# Shaping an antibody interface for a nitrogenase-associated protein

The target was a nitrogenase-associated protein from Pseudomonadota: MATVHFWGKPGCQTNIRQQAILRAAGHELILHDLLHEAWSPQRLLDFFIDLPVEAWFNMNAPKVKSGEISPDLFDTSSALKAMIAEPILIRRPLIEIGTVRLAGFDAARLETLIGLNGKTVPDTCSASVAGHGGQAK

The starting antibody Fv, with its heavy chain (HC) and light chain (LC) each numbered sequentially, was: VH: EVKLEESGGGLVQPGGSMKLSCVASRFTLLVKKINWVRQSPEKGLEWVAQIELVFSIIATHYAESVKGRFTISRDDSKSSVYLQMNNLRAEDTGIYYCTGGKLGNWGQGTLVTVSA VL: DIVMTQAAPSVPVTPGESVSISCRSSKSVLGYRRYIDLYWFLQRPGQSPQLLIYRAKFRSSGVPDRFSGSGSGTAFTLRISRVEAEDVGVYYCMQKLDDSATFGAGTKLELK

Structure prediction before any mutation:
């Protein structure tokens, strides 16, 4: 029904479930390895342009969980530089459908755009807690 | 919240030197970017300098009006950023603020007066 | 070198009105075609600047939704709906480019 480009982490169970939902809804998937993609600042920004910078981050990344990196302290330039240097910081999955680009598995928006047959799944496989002691209050 | 406090301002003669400090309550090794911005009645707000730490690389940037005279630095063990100002001129007079990379956290400012 | 122009040095307003404040840049961001690194600040009398809007359209934490930003390329607008007495002060735009930054001269919002 639609061709969906999906950038994820190989072996991530949440990404596998998201892929299965898309296939069960009849869509063709083209899978990409987010961690080894040749990202540029412009390509990443195309997925993020409608989101605040703190929403661009993988909250489960080790440096975010430990508080070494606090997403709310980044501007656009510093976030893109960090994500190109360490792609694990990039929020997963990144999804491209034609000219539309999404960051994260937004089931409501995907239902509207291409249809999921009413299926939903959490954006992440567990309740993510932003940072340990590094979370700004 | 990140709290920032500037200090080190005062009166100085033209050609003199002064060092400003910016201390952050949570602006430690985890904070990647700090700016200095100054304000005067004649010029309004004027960006002065920036220091950025991306992982292990320190990058500094300066407004053209201060290049060669001002040096920005950091001491992460003291959660501090500094602005060393040399060969000061009357046009450097103003209130100096430090602020975060997103420019959302501002200190109260420290007054620098360059006058004979 | 960027020059940021705020053509109106002051704007009179009656509480409850909506107003728009304009800002124009002499140079668009060339490196990121969809990237707009434009900021709006409010400085109330006797206070430090307060960030209102970043990336042309995103409100900073705690900023009421009656503040909104729009624009692209070289022309930008801050809209304030239902102006309140606490909104008086000087509004500055600022553009970041190539790790440098430039402020506009400011637009003072005054009660009539």
């Amino acid at each position: 029904m639609a061709t969906v480009h999906f950038w994820g982490k190989p072996g991530c169970q949440t990404n596998i479930r998201q892929q299965a939902i898309l296939r069960a809804a009849g869509h063709e998937l083209i899978l990409h390895d987010l961690l080894h993609e040749a990202w540029s600042p412009q390509r990443l920004l195309d997925f993020f342009i409608d989101l605040p910078v703190e929403a661009w981050f993988n909250m489960n990344a080790p440096k975010v969980k430990s508080g070494e990196i606090s997403p709310d302290l980044f501007d656009t330039s510093s976030a893109l530089k960090a994500m190109i240097a360490e792609p694990i910081l990039i929020r997963r999955p990144l999804i491209e459908i034609g000219t539309v680009r999404l960051a994260g598995f937004d089931a409501a928006r995907l239902e509207t755009l291409i249809g999921l047959n009413g299926k939903t799944v959490p954006d992440t496989c567990s309740a993510s807690v932003a940072g340990h002691g590094g979370q700004a209050k | 919240e990140v709290k920032l406090e500037e200090s080190g301002g005062g009166l100085v003669q033209p050609g003199g030197s002064m060092k400003l400090s910016c201390v952050a309550s949570r602006f430690t090794l985890l904070v990647k970017k700090i700016n200095w911005v100054r304000q005067s009645p004649e010029k309004g707000l004027e960006w002065v300098a920036q220091i950025e730490l991306v992982f292990s690389i320190i990058a500094t940037h300066y407004a053209e009006s201060v290049k060669g005279r001002f040096t920005i630095s950091r001491d992460d063990s003291k959660s501090s950023v500094y602005l060393q100002m040399n060969n000061l001129r009357a046009e450097d007079t103003g209130i100096y603020y430090c602020t975060g990379g997103k420019l959302g956290n501002w200190g109260q400012g420290t007054l620098v007066t360059v006058s004979a | 070198d960027i020059v940021m122009t705020q053509a109106a040095p002051s704007v009179p307003v009656t509480p409850g009105e909506s107003v728009s404040i304009s800002c124009r840049s002499s140079k668009s961001v060339l490196g990121y075609r969809r990237y707009i690194d434009l900021y709006w600040f409010l400085q109330r009398p006797g206070q430090s600047p307060q960030l209102l809007i970043y990336r042309a359209k995103f409100r900073s934490s705690g900023v009421p939704d009656r503040f909104s930003g729009s624009g692209s390329g070289t022309a930008f607008t801050l809209r304030i709906s239902r102006v309140e007495a606490e909104d008086v002060g000087v509004y500055y735009c600022m553009q970041k480019l190539d790790d440098s930054a430039t402020f506009g001269a400011g637009t003072k919002l005054e009660l009539k």

Every structure and outcome described here was computed from models of the interface, and none was measured.

## The light chain and HC CDR2

The first trial, LC Y54R, replaced a framework tyrosine that only grazed target Pro52, Val53 and Glu54. The modelled interface deteriorated. The variant could not be placed reliably on the target, so it was unclear why arginine fared poorly beside an acidic neighbour.

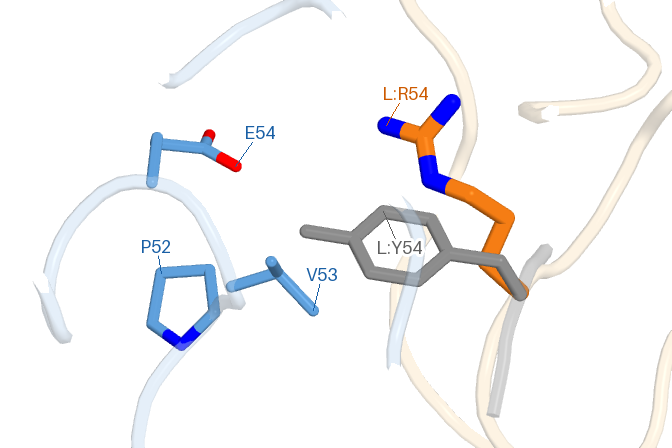
LC Y54R near target Pro52, Val53 and Glu54, with the old side chain gray, the new one orange and target residues blue. These views use one predicted model apiece and draw its polar contacts as dashes; the description keeps to bonds found in a majority of the models.

LC D99Q swapped a CDR3 aspartate, salt-bridged to target Lys81, for a neutral amide. This was predicted to be damaging. No dependable binding geometry emerged, although loss of the charge pair was a plausible cause.

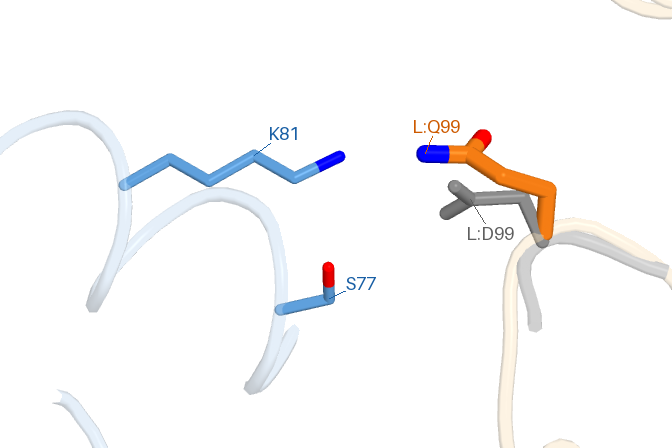
LC D99Q, overlaid on the parent pose, with target Ser77 and Lys81.

HC E52L+F55N changed CDR2, where Glu52 paired with target Lys81 and Phe55 rested against target Ala85 and Glu86. The combination was predicted to destabilize the complex. Its contacts were uncertain, and the missing charge, the missing ring or both could have been responsible.

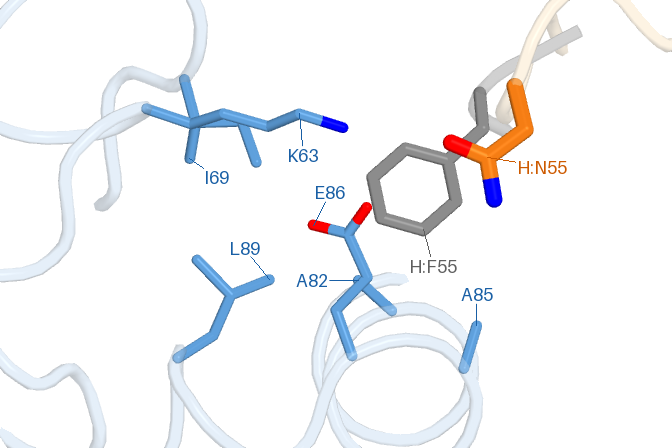
HC F55N, overlaid on the parent pose, near target Ala82, Ala85 and Glu86.

In LC R34I+D99T, the outgoing Arg34 formed a salt bridge with target Asp46 and leaned on Ile49, while Asp99 paired with target Lys81. The modelled interface deteriorated, leaving no trustworthy arrangement to inspect. Both neutral replacements for LC Asp99 had now accompanied setbacks, suggesting a role for its charge, though this trial also removed the arginine.

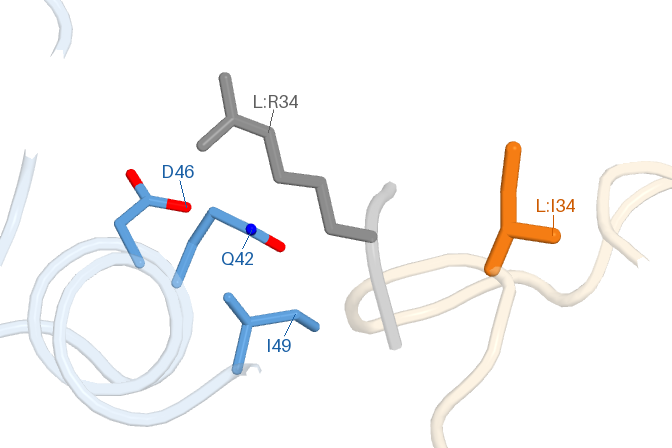
LC R34I beside target Gln42, Asp46 and Ile49.

LC Y35T+Y54F shortened Tyr35, which lay against target Leu45, and removed the hydroxyl from Tyr54, which brushed target residues 52–54. The pair was predicted to be severely damaging. With the binding mode unresolved, lost aromatic surface and lost hydrogen-bonding capacity were only candidate explanations.

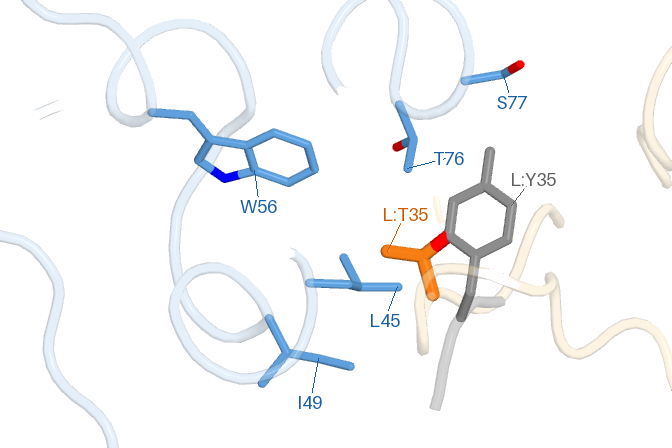
LC Y35T, overlaid on the parent pose, near target Leu45, Ile49 and Thr76.

Next came LC R55K+F58D in CDR2. Arg55 hydrogen-bonded to the backbone of target Ile49 and Leu51, and Phe58 covered target Asp50, Leu51 and Pro52. The modelled interface deteriorated sharply, and the antibody's placement became unreliable. Lysine may have lacked the reach of arginine's hydrogen-bond donors, or aspartate may have been repelled by target Asp50. The starting design remained the parent sequence.

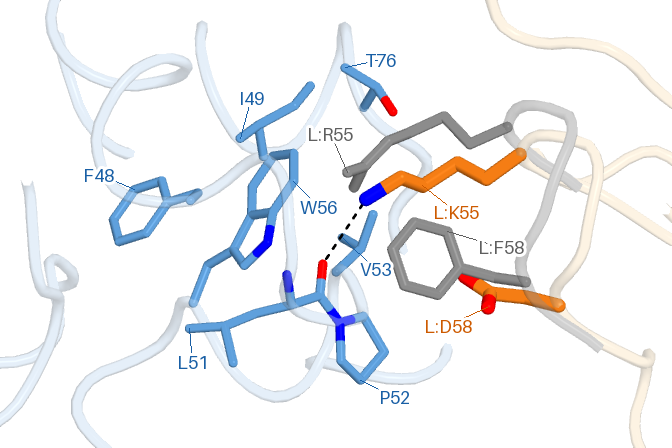
LC R55K+F58D with target Ile49, Leu51, Pro52 and their neighbours.

## The heavy-chain loops and LC CDR2

HC V31F+K102R altered CDR1 and CDR3 together. Val31 just reached target Leu73, while Lys102 formed a salt bridge with target Glu54 and lay along Leu73, Phe74 and Asp75. The modelled interface improved greatly, and this became the parent sequence.

HC Arg102 kept the salt bridge, hydrogen-bonded to the backbone of target Asp72 and Phe74, and formed a main-chain hydrogen bond with target Leu73. HC Phe31 found no consistent partner, and nearby contacts shifted. Arginine's guanidinium group can serve a carboxylate and backbone carbonyls at once, making it an attractive explanation, but neither substitution was tested alone.

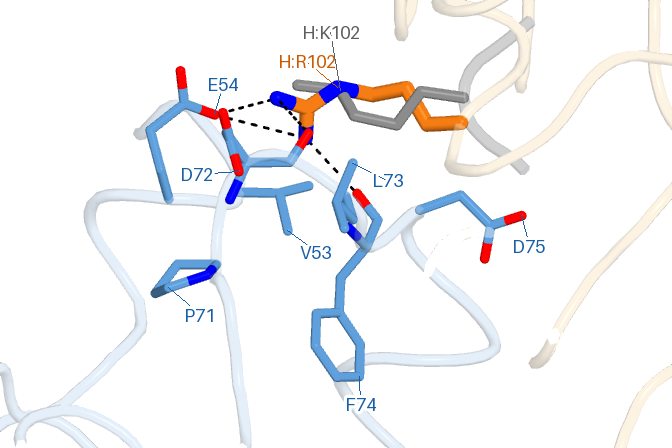
HC K102R with target Glu54, Asp72, Leu73, Phe74 and Asp75.

LC F58V put a small, branched side chain where the ring had covered target Asp50, Leu51 and Pro52. It was predicted to destabilize the complex markedly. New contacts could not be assigned, but the result suggested that hydrophobic character alone was insufficient and that this patch favored a broad, flat partner.

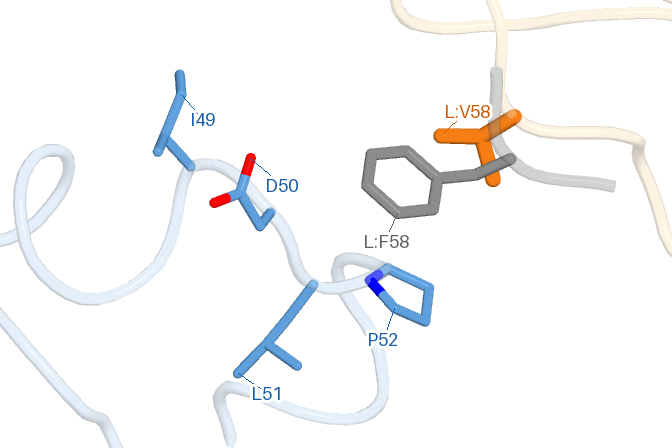
LC F58V beside target Ile49, Asp50, Leu51 and Pro52.

HC F55Y added a hydroxyl to the ring resting on target Ala85. Predicted to be advantageous, it was carried forward. Tyr55 contacted target Ala85 and Glu86 and hydrogen-bonded to the Ala82 backbone, although LC Lys96 lost its salt bridge to target Asp75. Tyrosine probably helped by supplying a polar group while preserving the ring, which the earlier asparagine could not do.

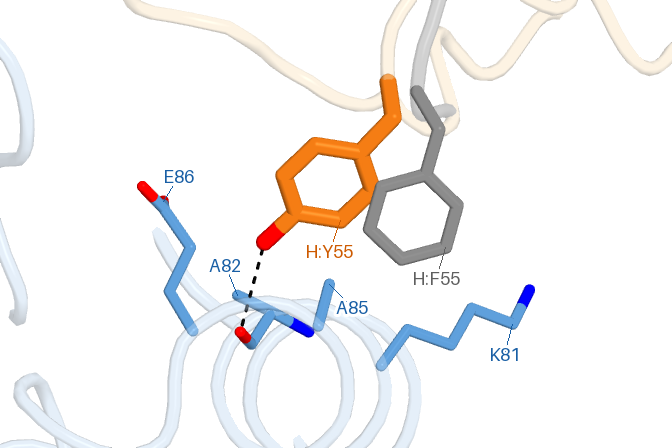
HC F55Y with target Lys81, Ala82, Ala85 and Glu86.

LC Y39L+R55Y replaced Tyr39, in marginal contact with target Asp75, and Arg55, the hydrogen-bond donor to the backbone of target Ile49 and Leu51. A large deterioration of the modelled interface followed. Leu39 made no lasting contact, and Tyr55 lay against target Ile49 without the backbone bonds. Their loss may have mattered, and the return of the LC Lys96 salt bridge did not rescue the pair.

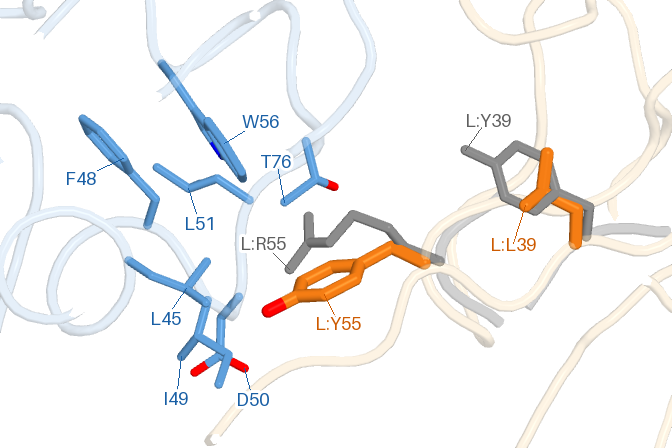
LC Y39L+R55Y with target Ile49, Asp50, Leu51 and surrounding residues.

HC E52D+LC R55I shortened the glutamate that lay against and paired with target Lys81, and exchanged the same backbone-binding arginine for isoleucine. The trial was predicted to be damaging. HC Asp52 retained the salt bridge but not the packing, LC Ile55 merely skimmed target Val53, Trp56 and Thr76, and LC Phe58 lost touch with target Asp50. Every replacement of LC Arg55 had accompanied a decline, pointing to its hydrogen bonds, though always alongside another substitution.

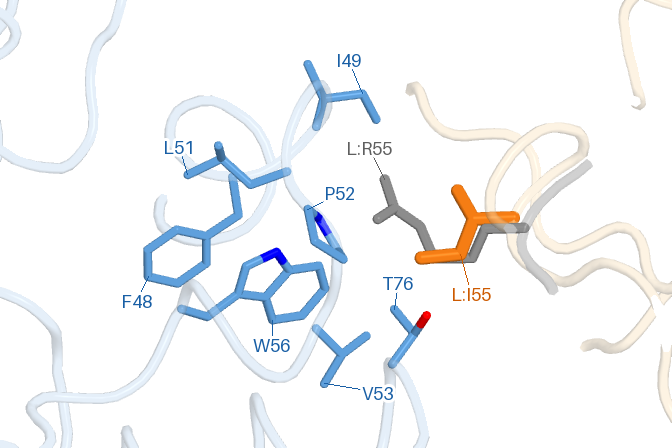
LC R55I among target Ile49, Leu51, Val53, Trp56 and Thr76.

## Around the CDR1 loops

HC L30T+F31Q made neighbouring positions polar. In the current parent sequence, Leu30 lightly touched target Gly67, Glu68, Ser70 and Leu73, and Phe31 had settled against Leu73. The pair was predicted to strongly destabilize the complex.

Thr30 had no persistent contact, and Gln31 only grazed target Ile69. HC Tyr55 also lost its packing with target Glu86, and HC Arg102 its bond to the target Phe74 backbone. Hydrophobic bulk in this loop may therefore have helped seat the other HC loops.

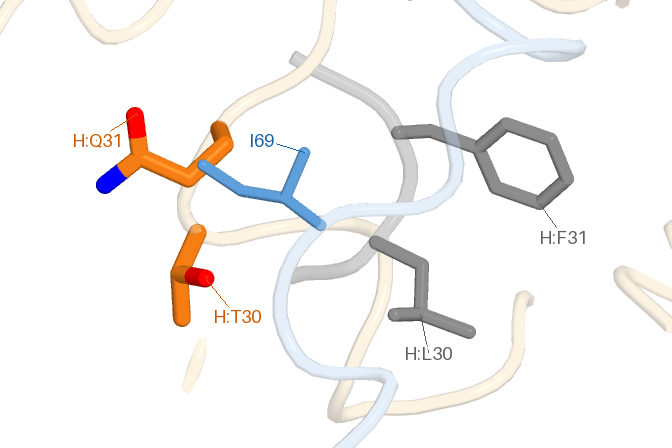
HC L30T+F31Q near target Ile69, with the parent overlaid on the variant's pose.

HC K32I+LC R33L exchanged positive side chains for aliphatic ones. HC Lys32 lay against target Phe74, while LC Arg33 scarcely reached target Gln42. The substitutions were predicted to stabilize the complex, and both entered the parent sequence.

HC Ile32 engaged target Leu73 and Phe74, and LC Leu33 nestled against target Pro41 and Gln42. Nearby, HC Phe31 gained contact with target Phe74 and Ala82, and LC Arg34 made a backbone hydrogen bond with target Gln42. Closer nonpolar packing was the likely benefit, though each substitution's share was unknown.

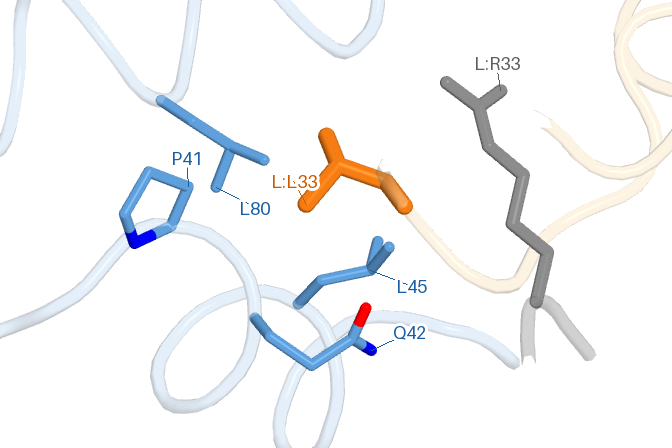
LC R33L near target Pro41, Gln42 and Leu45, with the parent overlaid on the variant's pose.

HC F31Y+V54I enlarged Phe31, which sat against target Phe74 and Ala82, and Val54, at the fringe of target Lys81. The pair was predicted to be tolerated, with no clear gain, so the parent sequence stayed. Tyr31 kept its packing, reached target Ile69 and Ala85, and hydrogen-bonded to Glu86, while Ile54 closed against target Lys81. However, HC Tyr55 lost the hydrogen bond it had by then formed with Glu86, so one tyrosine may simply have taken over from the other.

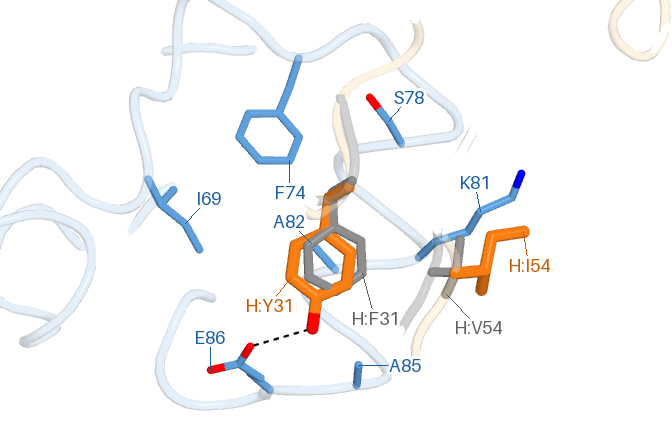
HC F31Y+V54I with target Ile69, Phe74, Lys81, Ala82, Ala85 and Glu86.

## The interface as a whole

The best design carried HC V31F+K32I+F55Y+K102R and LC R33L. Its confidently modelled interface was greatly improved over the start, and its sequence was: VH: EVKLEESGGGLVQPGGSMKLSCVASRFTLLFIKINWVRQSPEKGLEWVAQIELVYSIIATHYAESVKGRFTISRDDSKSSVYLQMNNLRAEDTGIYYCTGGRLGNWGQGTLVTVSA VL: DIVMTQAAPSVPVTPGESVSISCRSSKSVLGYLRYIDLYWFLQRPGQSPQLLIYRAKFRSSGVPDRFSGSGSGTAFTLRISRVEAEDVGVYYCMQKLDDSATFGAGTKLELK

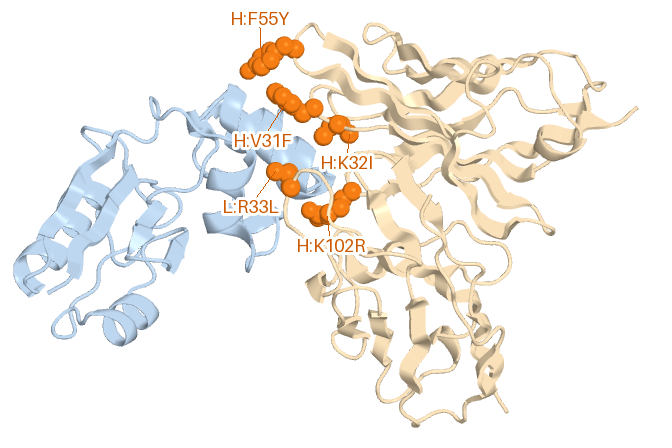
The final complex, with the target pale blue, the binder pale orange and side chains that differ from the start as orange spheres.

The predictions favored arginine where the target offered accessible backbone: HC Arg102 at target residues 72–74, with a salt bridge to Glu54, and LC Arg55 at target Ile49 and Leu51. Complementary charges surrounded these contacts, with HC Lys33 and LC Lys96 at target Asp75, LC Lys57 at target Asp50, and HC Glu52 at target Lys81.

They also favored rings: HC Phe31 against target Phe74 and Ala82, HC Tyr55 at Ala85 and Glu86, LC Tyr35 at Leu45, and LC Tyr54 and Phe58 around Pro52. Aliphatic side chains suited HC 32, beside target Leu73 and Phe74, and LC 33, beside target Pro41.

On single substitutions, the predictions argued against shrinking LC Phe58, placing arginine at LC 54 or neutralizing LC Asp99, even though its salt bridge was absent from the final model. Paired substitutions warned more tentatively against replacing LC Arg55 or trading hydrophobic residues at HC 30, 31 and 55 and LC 35 for smaller polar ones.